# Designing an antibody Fv against a Rouxiella aceris monooxygenase

The site on the antibiotic biosynthesis monooxygenase from Rouxiella aceris posed a problem of mixed chemistry. Along a helical stretch, a loop and a strand, hydrophobic side chains lay among acids and lysines, so a binder had to cover nonpolar surface without burying charges unpaired. All structures and binding outcomes here were predicted, not measured.

Target sequence: MEVRIVAPLTVKPEFVEEVTQTLLTIVAASREELGCLQYDLHREIGSSNSFIFYERWRSEEAVAQHEDTEHFKHFVSQLEGKLEKIEIKKMKVLA

Starting antibody Fv: VH: QVQLVESGGGVVQPGRSLRLSCAASGFDIKLYSMHWVRQAPGKGLEWVAIIIALIDTTYYADSVKGRFTISRDNSKNTLHLQMNSLRAEDTAIYYCARNNPENKSSYNSYALGVWGQGTTVTVSS VL: QSVLTQPPSVSEAPRQRVTISCSGSSSKFGGLAINWYQQFPGKAPKLLIYYNNKRPSGVSDRFSGSKSGTSASLAISGLQSEDEAYYYCAAWDSSLNEMVFGGGTKLTVL

Here is the predicted structure of the unmutated complex.
Amino acid sequence: MEVRIVAPLTVKPEFVEEVTQTLLTIVAASREELGCLQYDLHREIGSSNSFIFYERWRSEEAVAQHEDTEHFKHFVSQLEGKLEKIEIKKMKVLA
Amino acid sequence: QVQLVESGGGVVQPGRSLRLSCAASGFDIKLYSMHWVRQAPGKGLEWVAIIIALIDTTYYADSVKGRFTISRDNSKNTLHLQMNSLRAEDTAIYYCARNNPENKSSYNSYALGVWGQGTTVTVSS
Amino acid sequence: QSVLTQPPSVSEAPRQRVTISCSGSSSKFGGLAINWYQQFPGKAPKLLIYYNNKRPSGVSDRFSGSKSGTSASLAISGLQSEDEAYYYCAAWDSSLNEMVFGGGTKLTVL
């Protein structure tokens, strides 16, 4: 069953340039995973430091495999301490 | 004024369970990897468990795998350690600690920059 | 199991310089970033050095760290009686997903 993820995050202003590159890198790596159907990064309109990931994955197993990749572990390590806020919402399609 | 305050320690018999809590203030606990570290009387520091920043991934020291569970309640900004099947060798002061990857650097060495004062667990008959 | 080895104790006179060593296996140590902690009796540990040689805000420049090959060192210059404490090296091993502490070194200022 397909899993969708919406993950808004707010970056500490002093890290915006650095973190933006980190976010673009995880997009590229994640799109190469067989279980990844869509992986988009957005900047919130009207903000310099608020971003939103929208992701579609083939299954819950595909999400678990993604979270176990070296590129994802490295990504999490690079973000630690540089965010003001993050939410991760895993969703099932109802309609 | 970043602060960590542990609670829930006590004296219990072997085989029993105990749940430790760590109340965090001055930061959002979800944004940092959080650890438990313990110290037996007269001994050195021993790492126990981590819950990784941003996600729910956890890792444990071999000595506690299958018996201890680290978790966090983001709504209450609290870290927990559920300790089951306690043994005498689990007797220690238990510290809650936050990863503080850097002040003004992008390096993350999993340095523990914020520590609580600890809560004591004694497992004895 | 601990892969970081420290001497159990070191001692030195006031105002002198002391080093505390931390060593590990030749196959893994080069990839580890070493952190150092100070612990006074009855107190929680305090971070002194992170990522081999970086000092957090508020830590005196009398404390310095270095790493080479299979060994790392914490150096303390201008020794003072209030430096008497236990000192621990530590590292995160990403291949095993675990943190390892050295056994600790008791520093005595004579």

Numbering is sequential along each chain rather than by an antibody scheme. Binder residues are marked heavy or light, and all others belong to the target.

## Trial 1

Heavy Leu54Phe/Pro101Val was predicted to bind more tightly than the starting design. In CDR-H2, heavy Leu54 had touched Leu79 and Leu83, and the phenylalanine also reached Val76, Glu80 and Ile86. In CDR-H3, heavy Val101 kept the contact with Glu80 and added Gly81. Fuller coverage of the hydrophobic patch probably outweighed some lost CDR-H1 packing, though neither change was tested alone. Both were carried forward.

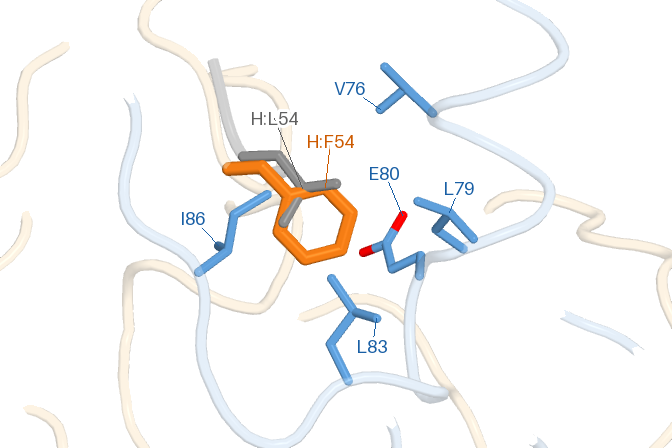
Heavy Leu54Phe beside Val76, Leu79, Leu83 and Ile86, with the old side chain gray, the new one orange and target residues blue. Each close-up shows one of several predicted models, with close polar atoms joined by dashes; the discussion ignores those that don't recur across predictions.

## Trial 2

Heavy Lys30Leu/Leu31Tyr/Phe54Val was predicted to bind much more weakly than the best design so far. Heavy Lys30 and heavy Leu31 had rested on the strand from Glu84 to Ile86. The variant could not be placed reliably, so its contacts were unknown, but valine may have been too short to replace the ring.

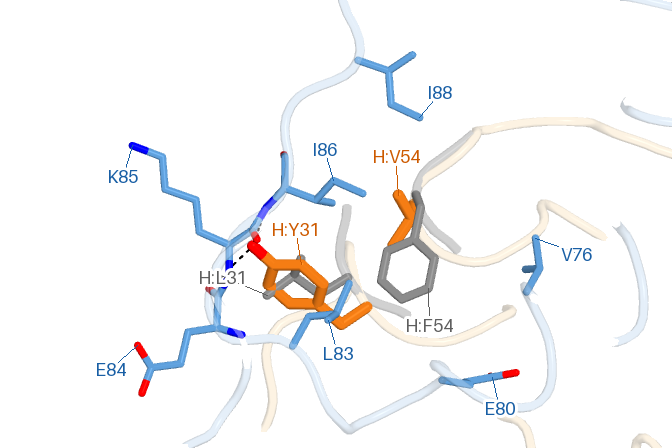
Heavy Leu31Tyr/Phe54Val with Val76, Leu83, Glu84, Lys85 and Ile86.

## Trial 3

Heavy Phe54Leu/Val101Thr/Asn103Glu was predicted to be deleterious. The leucine lost Val76 and Glu80, the threonine kept only Gly81, and the glutamate merely grazed Phe15. CDR-H1 regained packing on Leu83 and Gly81, apparently too little to compensate.

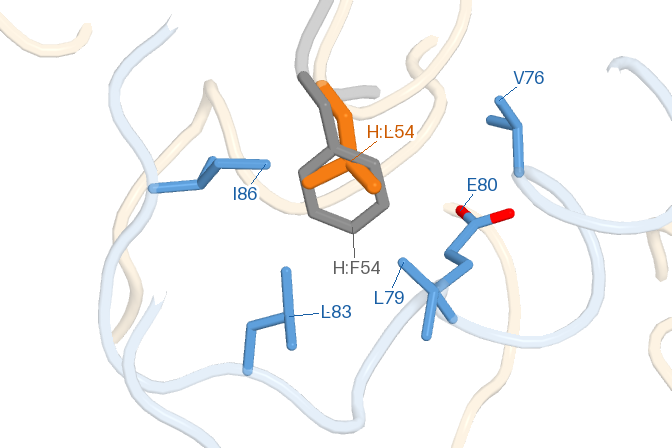
Heavy Phe54Leu among Val76, Leu79, Glu80, Leu83 and Ile86.

## Trial 4

With heavy Phe54Leu/Val101Pro/Asn103Gly, the Fv was predicted to bind more weakly. The two reversions restored their original, narrower contacts. Heavy Gly103 gained a backbone hydrogen bond to Lys82, and heavy Ser105 gained one to Glu18, but these seemingly could not replace the lost packing.

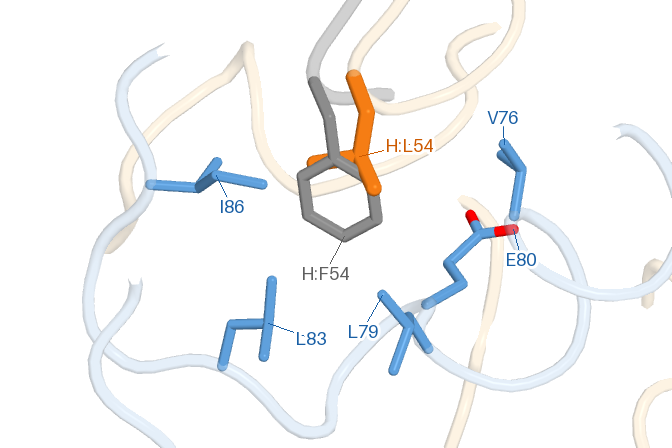
Heavy Phe54Leu facing Val76, Leu79, Leu83 and Ile86.

## Trial 5

Heavy Lys104Arg/Asn108Asp with light Asn97Asp was predicted to be beneficial. In CDR-L3, light Asp97 turned a glancing contact with Lys73 into a salt bridge. Heavy Asp108 hydrogen-bonded to His74, whereas the asparagine had bonded to Glu80, and heavy Arg104 settled against Phe15. These pairings presumably outweighed two close approaches of like charges, heavy Arg104 to Lys82 and light Asp97 to Asp68. All three changes were kept.

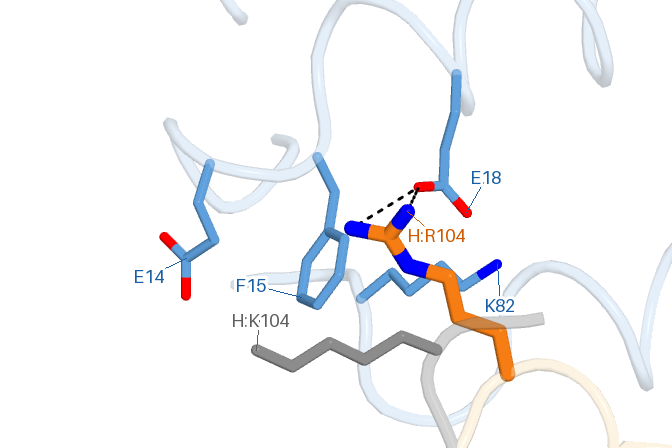
Heavy Lys104Arg near Glu14, Phe15, Glu18 and Lys82, with the old binder laid onto the new pose.

## Trial 6

Heavy Tyr32His/Ile52Met/Val101Tyr was predicted to bind more weakly than the best design so far. The methionine packed against Lys73 and Val76, and other CDR-H2 residues gained contacts. However, the histidine only brushed Gly81, where the tyrosine had packed, and heavy positions 99 and 101 both stopped packing on Glu80. A looser fit around this target loop may have cost more than the helix contacts returned.

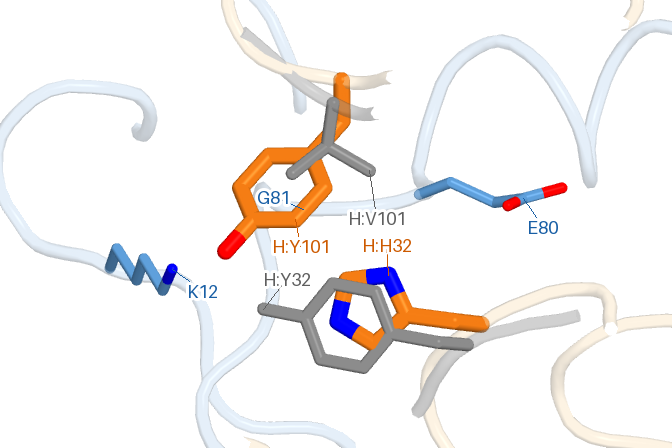
Heavy Tyr32His/Val101Tyr around Lys12, Glu80 and Gly81.

## Trial 7

Heavy Leu31Tyr/Ser33Lys/Tyr59Ala was predicted to be strongly deleterious. Heavy Ser33 had held Glu80 through backbone and side-chain hydrogen bonds. The lysine kept the backbone bond, formed a salt bridge with Glu80 and bonded to Ser77, yet heavy Phe54 and heavy Asn99 lost their packing on Glu80, which suggested crowding. The new tyrosine added contact with Ile86, while the alanine gave up faint contacts with Asp68 and Lys73.

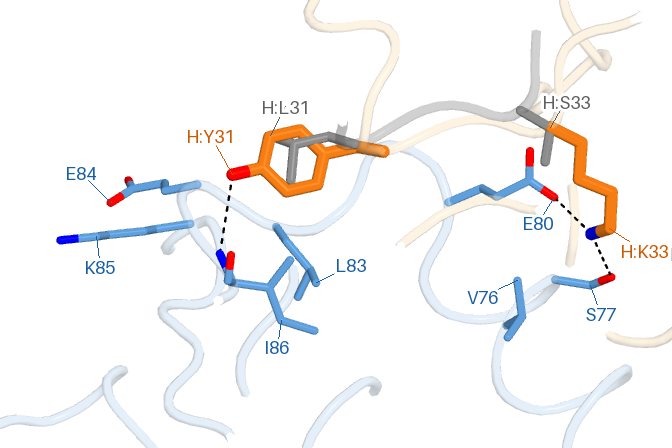
Heavy Leu31Tyr/Ser33Lys with Ser77, Glu80, Lys85 and Ile86.

## Trial 8

The variant carrying heavy Lys30Gly/Asn99Tyr/Tyr107Ser was predicted to bind far more weakly. Glycine abandoned Ile86, and heavy Tyr99 lay against Glu80 without the asparagine's hydrogen bond. Covering a carboxylate while removing one of its donors is generally costly, and may have been so here. New hydrogen bonds from heavy Ser107 to His74 and Ser77 did not rescue the design.

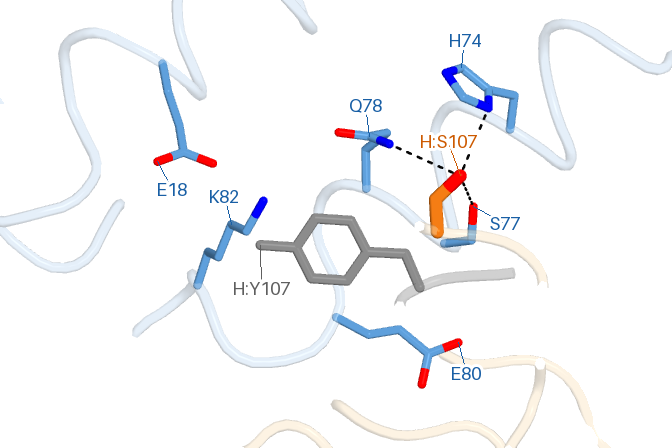
Heavy Tyr107Ser beside His74, Ser77, Gln78 and Glu80.

## Trial 9

Heavy Lys30Arg/Phe54Trp/Tyr110Gly was predicted to be highly deleterious. The arginine bonded to the Ile86 backbone and the tryptophan extended to Phe75 and Ile88, but heavy positions 54 and 99 no longer packed on Glu80. The contacts did not readily explain so large a loss. Heavy Tyr110 had made no stable target contact, although glycine there might have loosened CDR-H3.

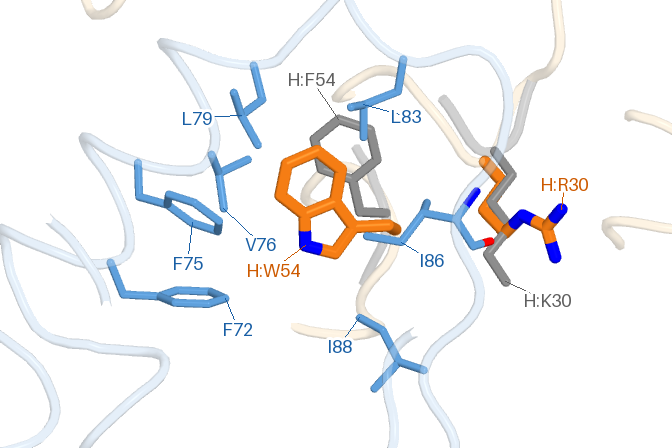
Heavy Lys30Arg/Phe54Trp with Phe75, Val76, Leu79, Ile86 and Ile88.

## Trial 10

Heavy Ser33Asn/Phe54Ser was predicted to bind much more weakly. No dependable model of the complex emerged. The changes removed the ring from the hydrophobic patch and altered a hydrogen-bond partner of Glu80, plausibly disturbing two anchors at once.

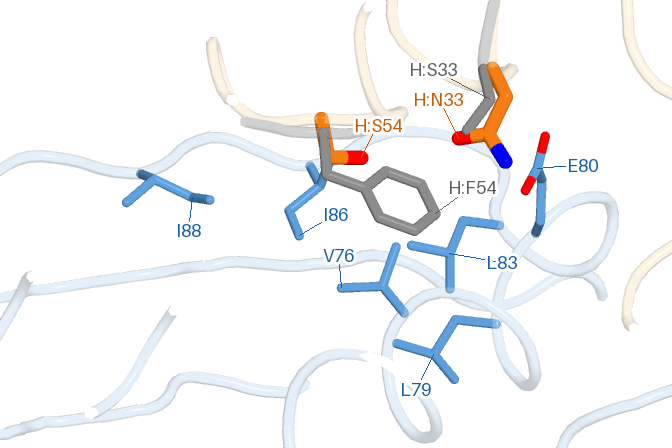
Heavy Ser33Asn/Phe54Ser near Val76, Leu79, Glu80 and Leu83, with the variant laid onto the earlier design's pose.

## Trial 11

Combining heavy Ser33Thr/Phe54Leu with light Leu32Arg was predicted to be strongly deleterious. Threonine preserved the hydrogen bonds to Glu80, but the leucine held only Val76 and Ile86, and light position 32 stayed off the target. Elsewhere, light Asp97 lost its salt bridge to Lys73, while Glu80 gained one with heavy Arg104 but came close to the negative heavy Asp108. These scattered effects suggested a shift across the interface.

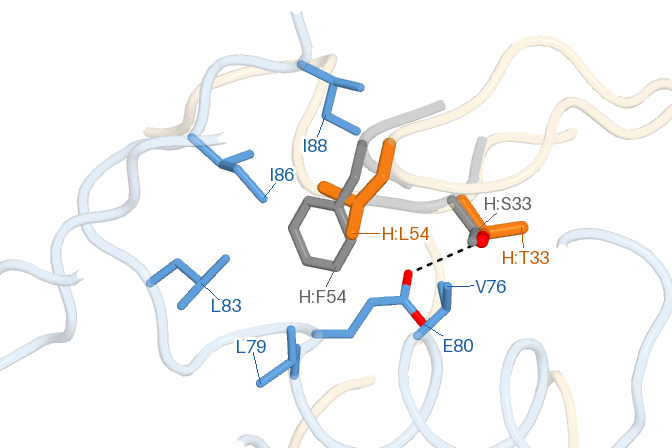
Heavy Ser33Thr/Phe54Leu against Val76, Leu79, Glu80, Leu83 and Ile86.

## Trial 12

Heavy Lys30Asn/Ile55Val/Ser109Asp was predicted to bind more tightly. The asparagine replaced packing on Ile86 with a hydrogen bond to its backbone, a natural pairing for an amide and a strand. The valine kept Phe72 and added Glu67, while heavy position 109 remained out of contact. Heavy Ile52 now packed on Val76, heavy Tyr59 bonded to Asp68 and heavy Asp108 packed on His74, suggesting closer seating on the helical surface. All three changes were carried forward.

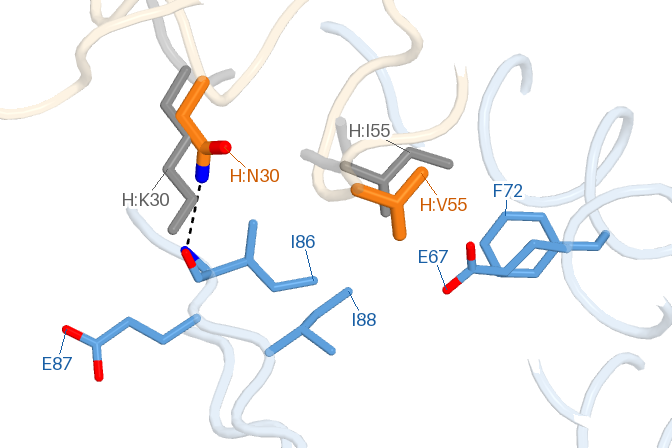
Heavy Lys30Asn/Ile55Val with Glu67, Phe72 and Ile86.

## Trial 13

Against the best design so far, heavy Leu31Thr/Arg104Leu/Tyr110Ser was predicted to bind far more weakly. The threonine kept Leu83 and Lys85 and added Ile86, and the other two positions lost only marginal contacts. However, the hydrogen bonds to Asp68 and His74 vanished, as did the packing of heavy Ile52 on Val76. The replaced CDR-H3 residues may have supported the interface indirectly.

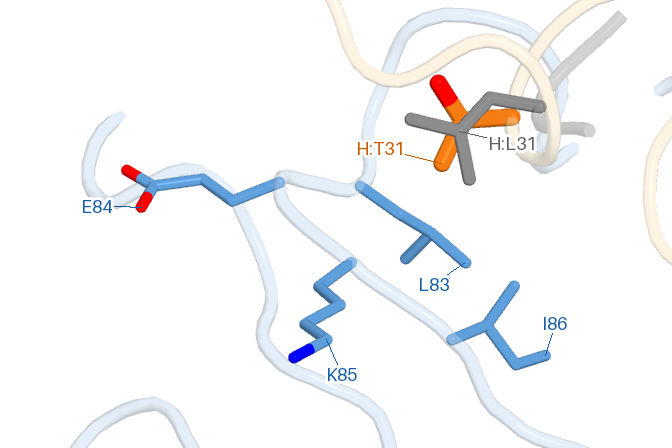
Heavy Leu31Thr alongside Leu83, Glu84, Lys85 and Ile86.

## Trial 14

Heavy Ser33Asp/Phe54Leu/Tyr59His was predicted to be severely deleterious, and its placement was too uncertain to assign contacts. Judging from the earlier structure, the aspartate would have faced the like charge of Glu80, the leucine would have covered less hydrophobic surface, and the histidine might have fallen short of Asp68.

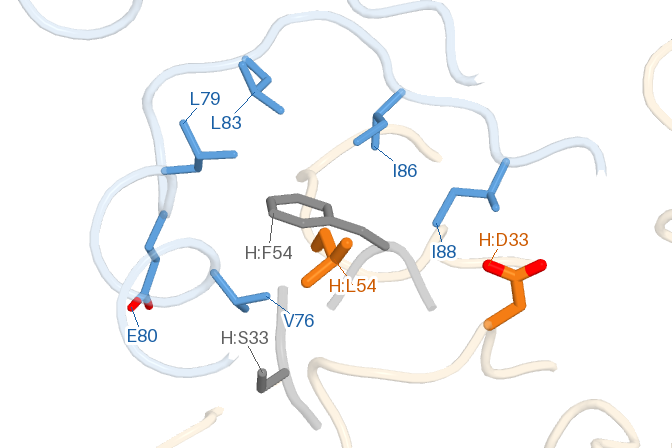
Heavy Ser33Asp/Phe54Leu with Val76, Leu79, Glu80 and Leu83.

## Trial 15

Heavy Phe54Tyr/Tyr110Met with light Asp97Trp was predicted to bind much more weakly. The tyrosine retained the ring's packing and added hydrogen bonds to the backbone of Leu79 and Glu80. The visible losses lay elsewhere: light Trp97 touched Lys73 but could not pair with its charge, heavy Met110 lost slight contacts with Lys73 and Ser77, and heavy Asp108 left His74. The hydroxyl's own effect remained unresolved.

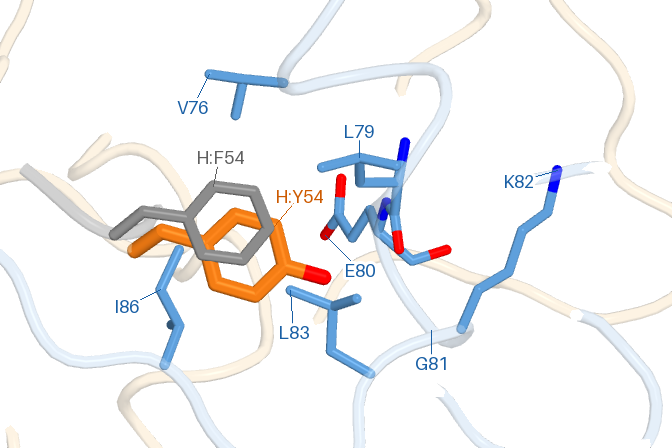
Heavy Phe54Tyr among Val76, Leu79, Glu80, Leu83 and Ile86.

## Trial 16

Light Lys54Asn/Leu96Ile was predicted to be neutral. These positions, in CDR-L2 and CDR-L3, made no lasting target contact before or after, which probably explained the indifference. Neither change was kept.

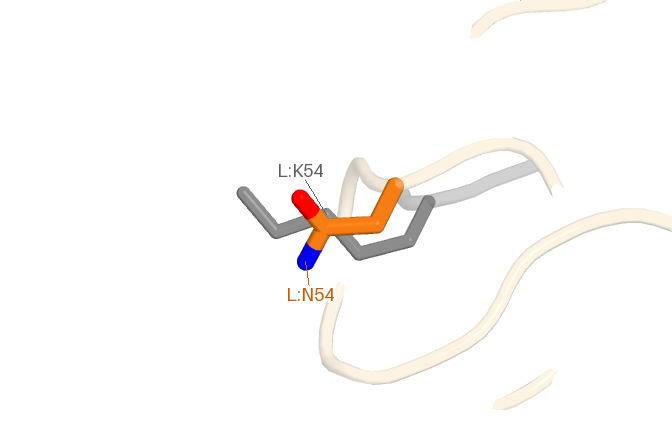
Light Lys54Asn, with no target residue near enough to draw.

## Trial 17

Heavy Ala53Phe/Tyr59Asp was predicted to be deleterious. The alanine had touched only Glu80, and the new ring also reached Val76, Leu79 and Leu83, apparently competing with its neighbours. Heavy Phe54 traded Leu83 for Phe72, heavy Ile52 left Val76, and heavy Ser33 lost its side-chain bond to Glu80. The aspartate also forfeited the tyrosine's contacts with Asp68 and Lys73.

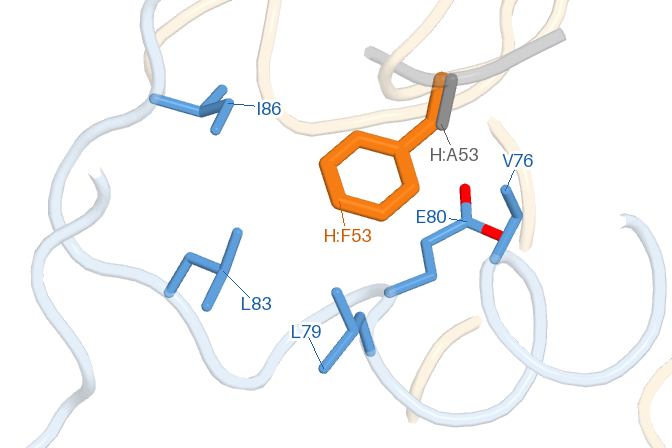
Heavy Ala53Phe beside Val76, Leu79, Glu80 and Leu83.

## The resulting design

The best design overall came from trial 12 and was predicted to bind far more tightly than the start, with a confidently modelled interface. It carried heavy Lys30Asn/Leu54Phe/Ile55Val/Pro101Val/Lys104Arg/Asn108Asp/Ser109Asp and light Asn97Asp.

Final sequence: VH: QVQLVESGGGVVQPGRSLRLSCAASGFDINLYSMHWVRQAPGKGLEWVAIIIAFVDTTYYADSVKGRFTISRDNSKNTLHLQMNSLRAEDTAIYYCARNNVENRSSYDDYALGVWGQGTTVTVSS VL: QSVLTQPPSVSEAPRQRVTISCSGSSSKFGGLAINWYQQFPGKAPKLLIYYNNKRPSGVSDRFSGSKSGTSASLAISGLQSEDEAYYYCAAWDSSLDEMVFGGGTKLTVL

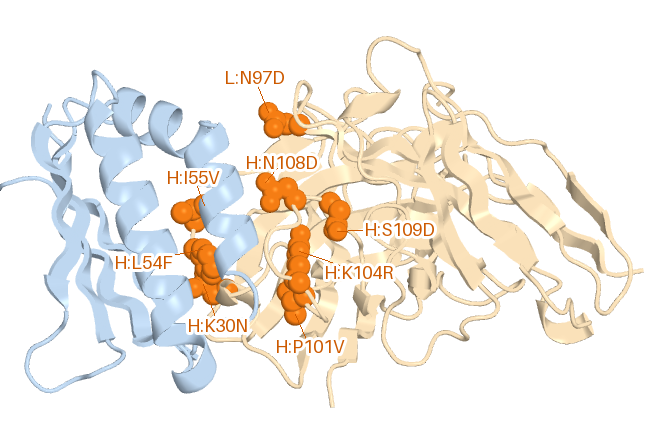
The whole final complex, with the target pale blue, the binder pale orange and side chains that differ from the start as orange spheres.

## What this target wants from a binder

Because changes always came in groups, preferences at single positions remained inferences. The predictions favored phenylalanine at heavy position 54, spanning Val76, Leu79, Leu83 and Ile86, and small neutral donors for Glu80 at heavy Ser33 and heavy Asn99. Every variant replacing one of these fared worse. Compact side chains at heavy Ala53 and heavy Val101 completed the packing around Glu80.

Around this core, the predictions favored matched polar partners: heavy Asn30 for the Ile86 backbone, heavy Tyr59 for Asp68, heavy Asp108 for His74 and light Asp97 for Lys73.

They disfavored designs that crowded Glu80, put either charge at heavy position 33, or replaced heavy Leu31 or heavy Tyr110, even though the latter scarcely met the target. New contacts were generally a poor trade when they displaced the hydrophobic packing or the core hydrogen bonds to Glu80.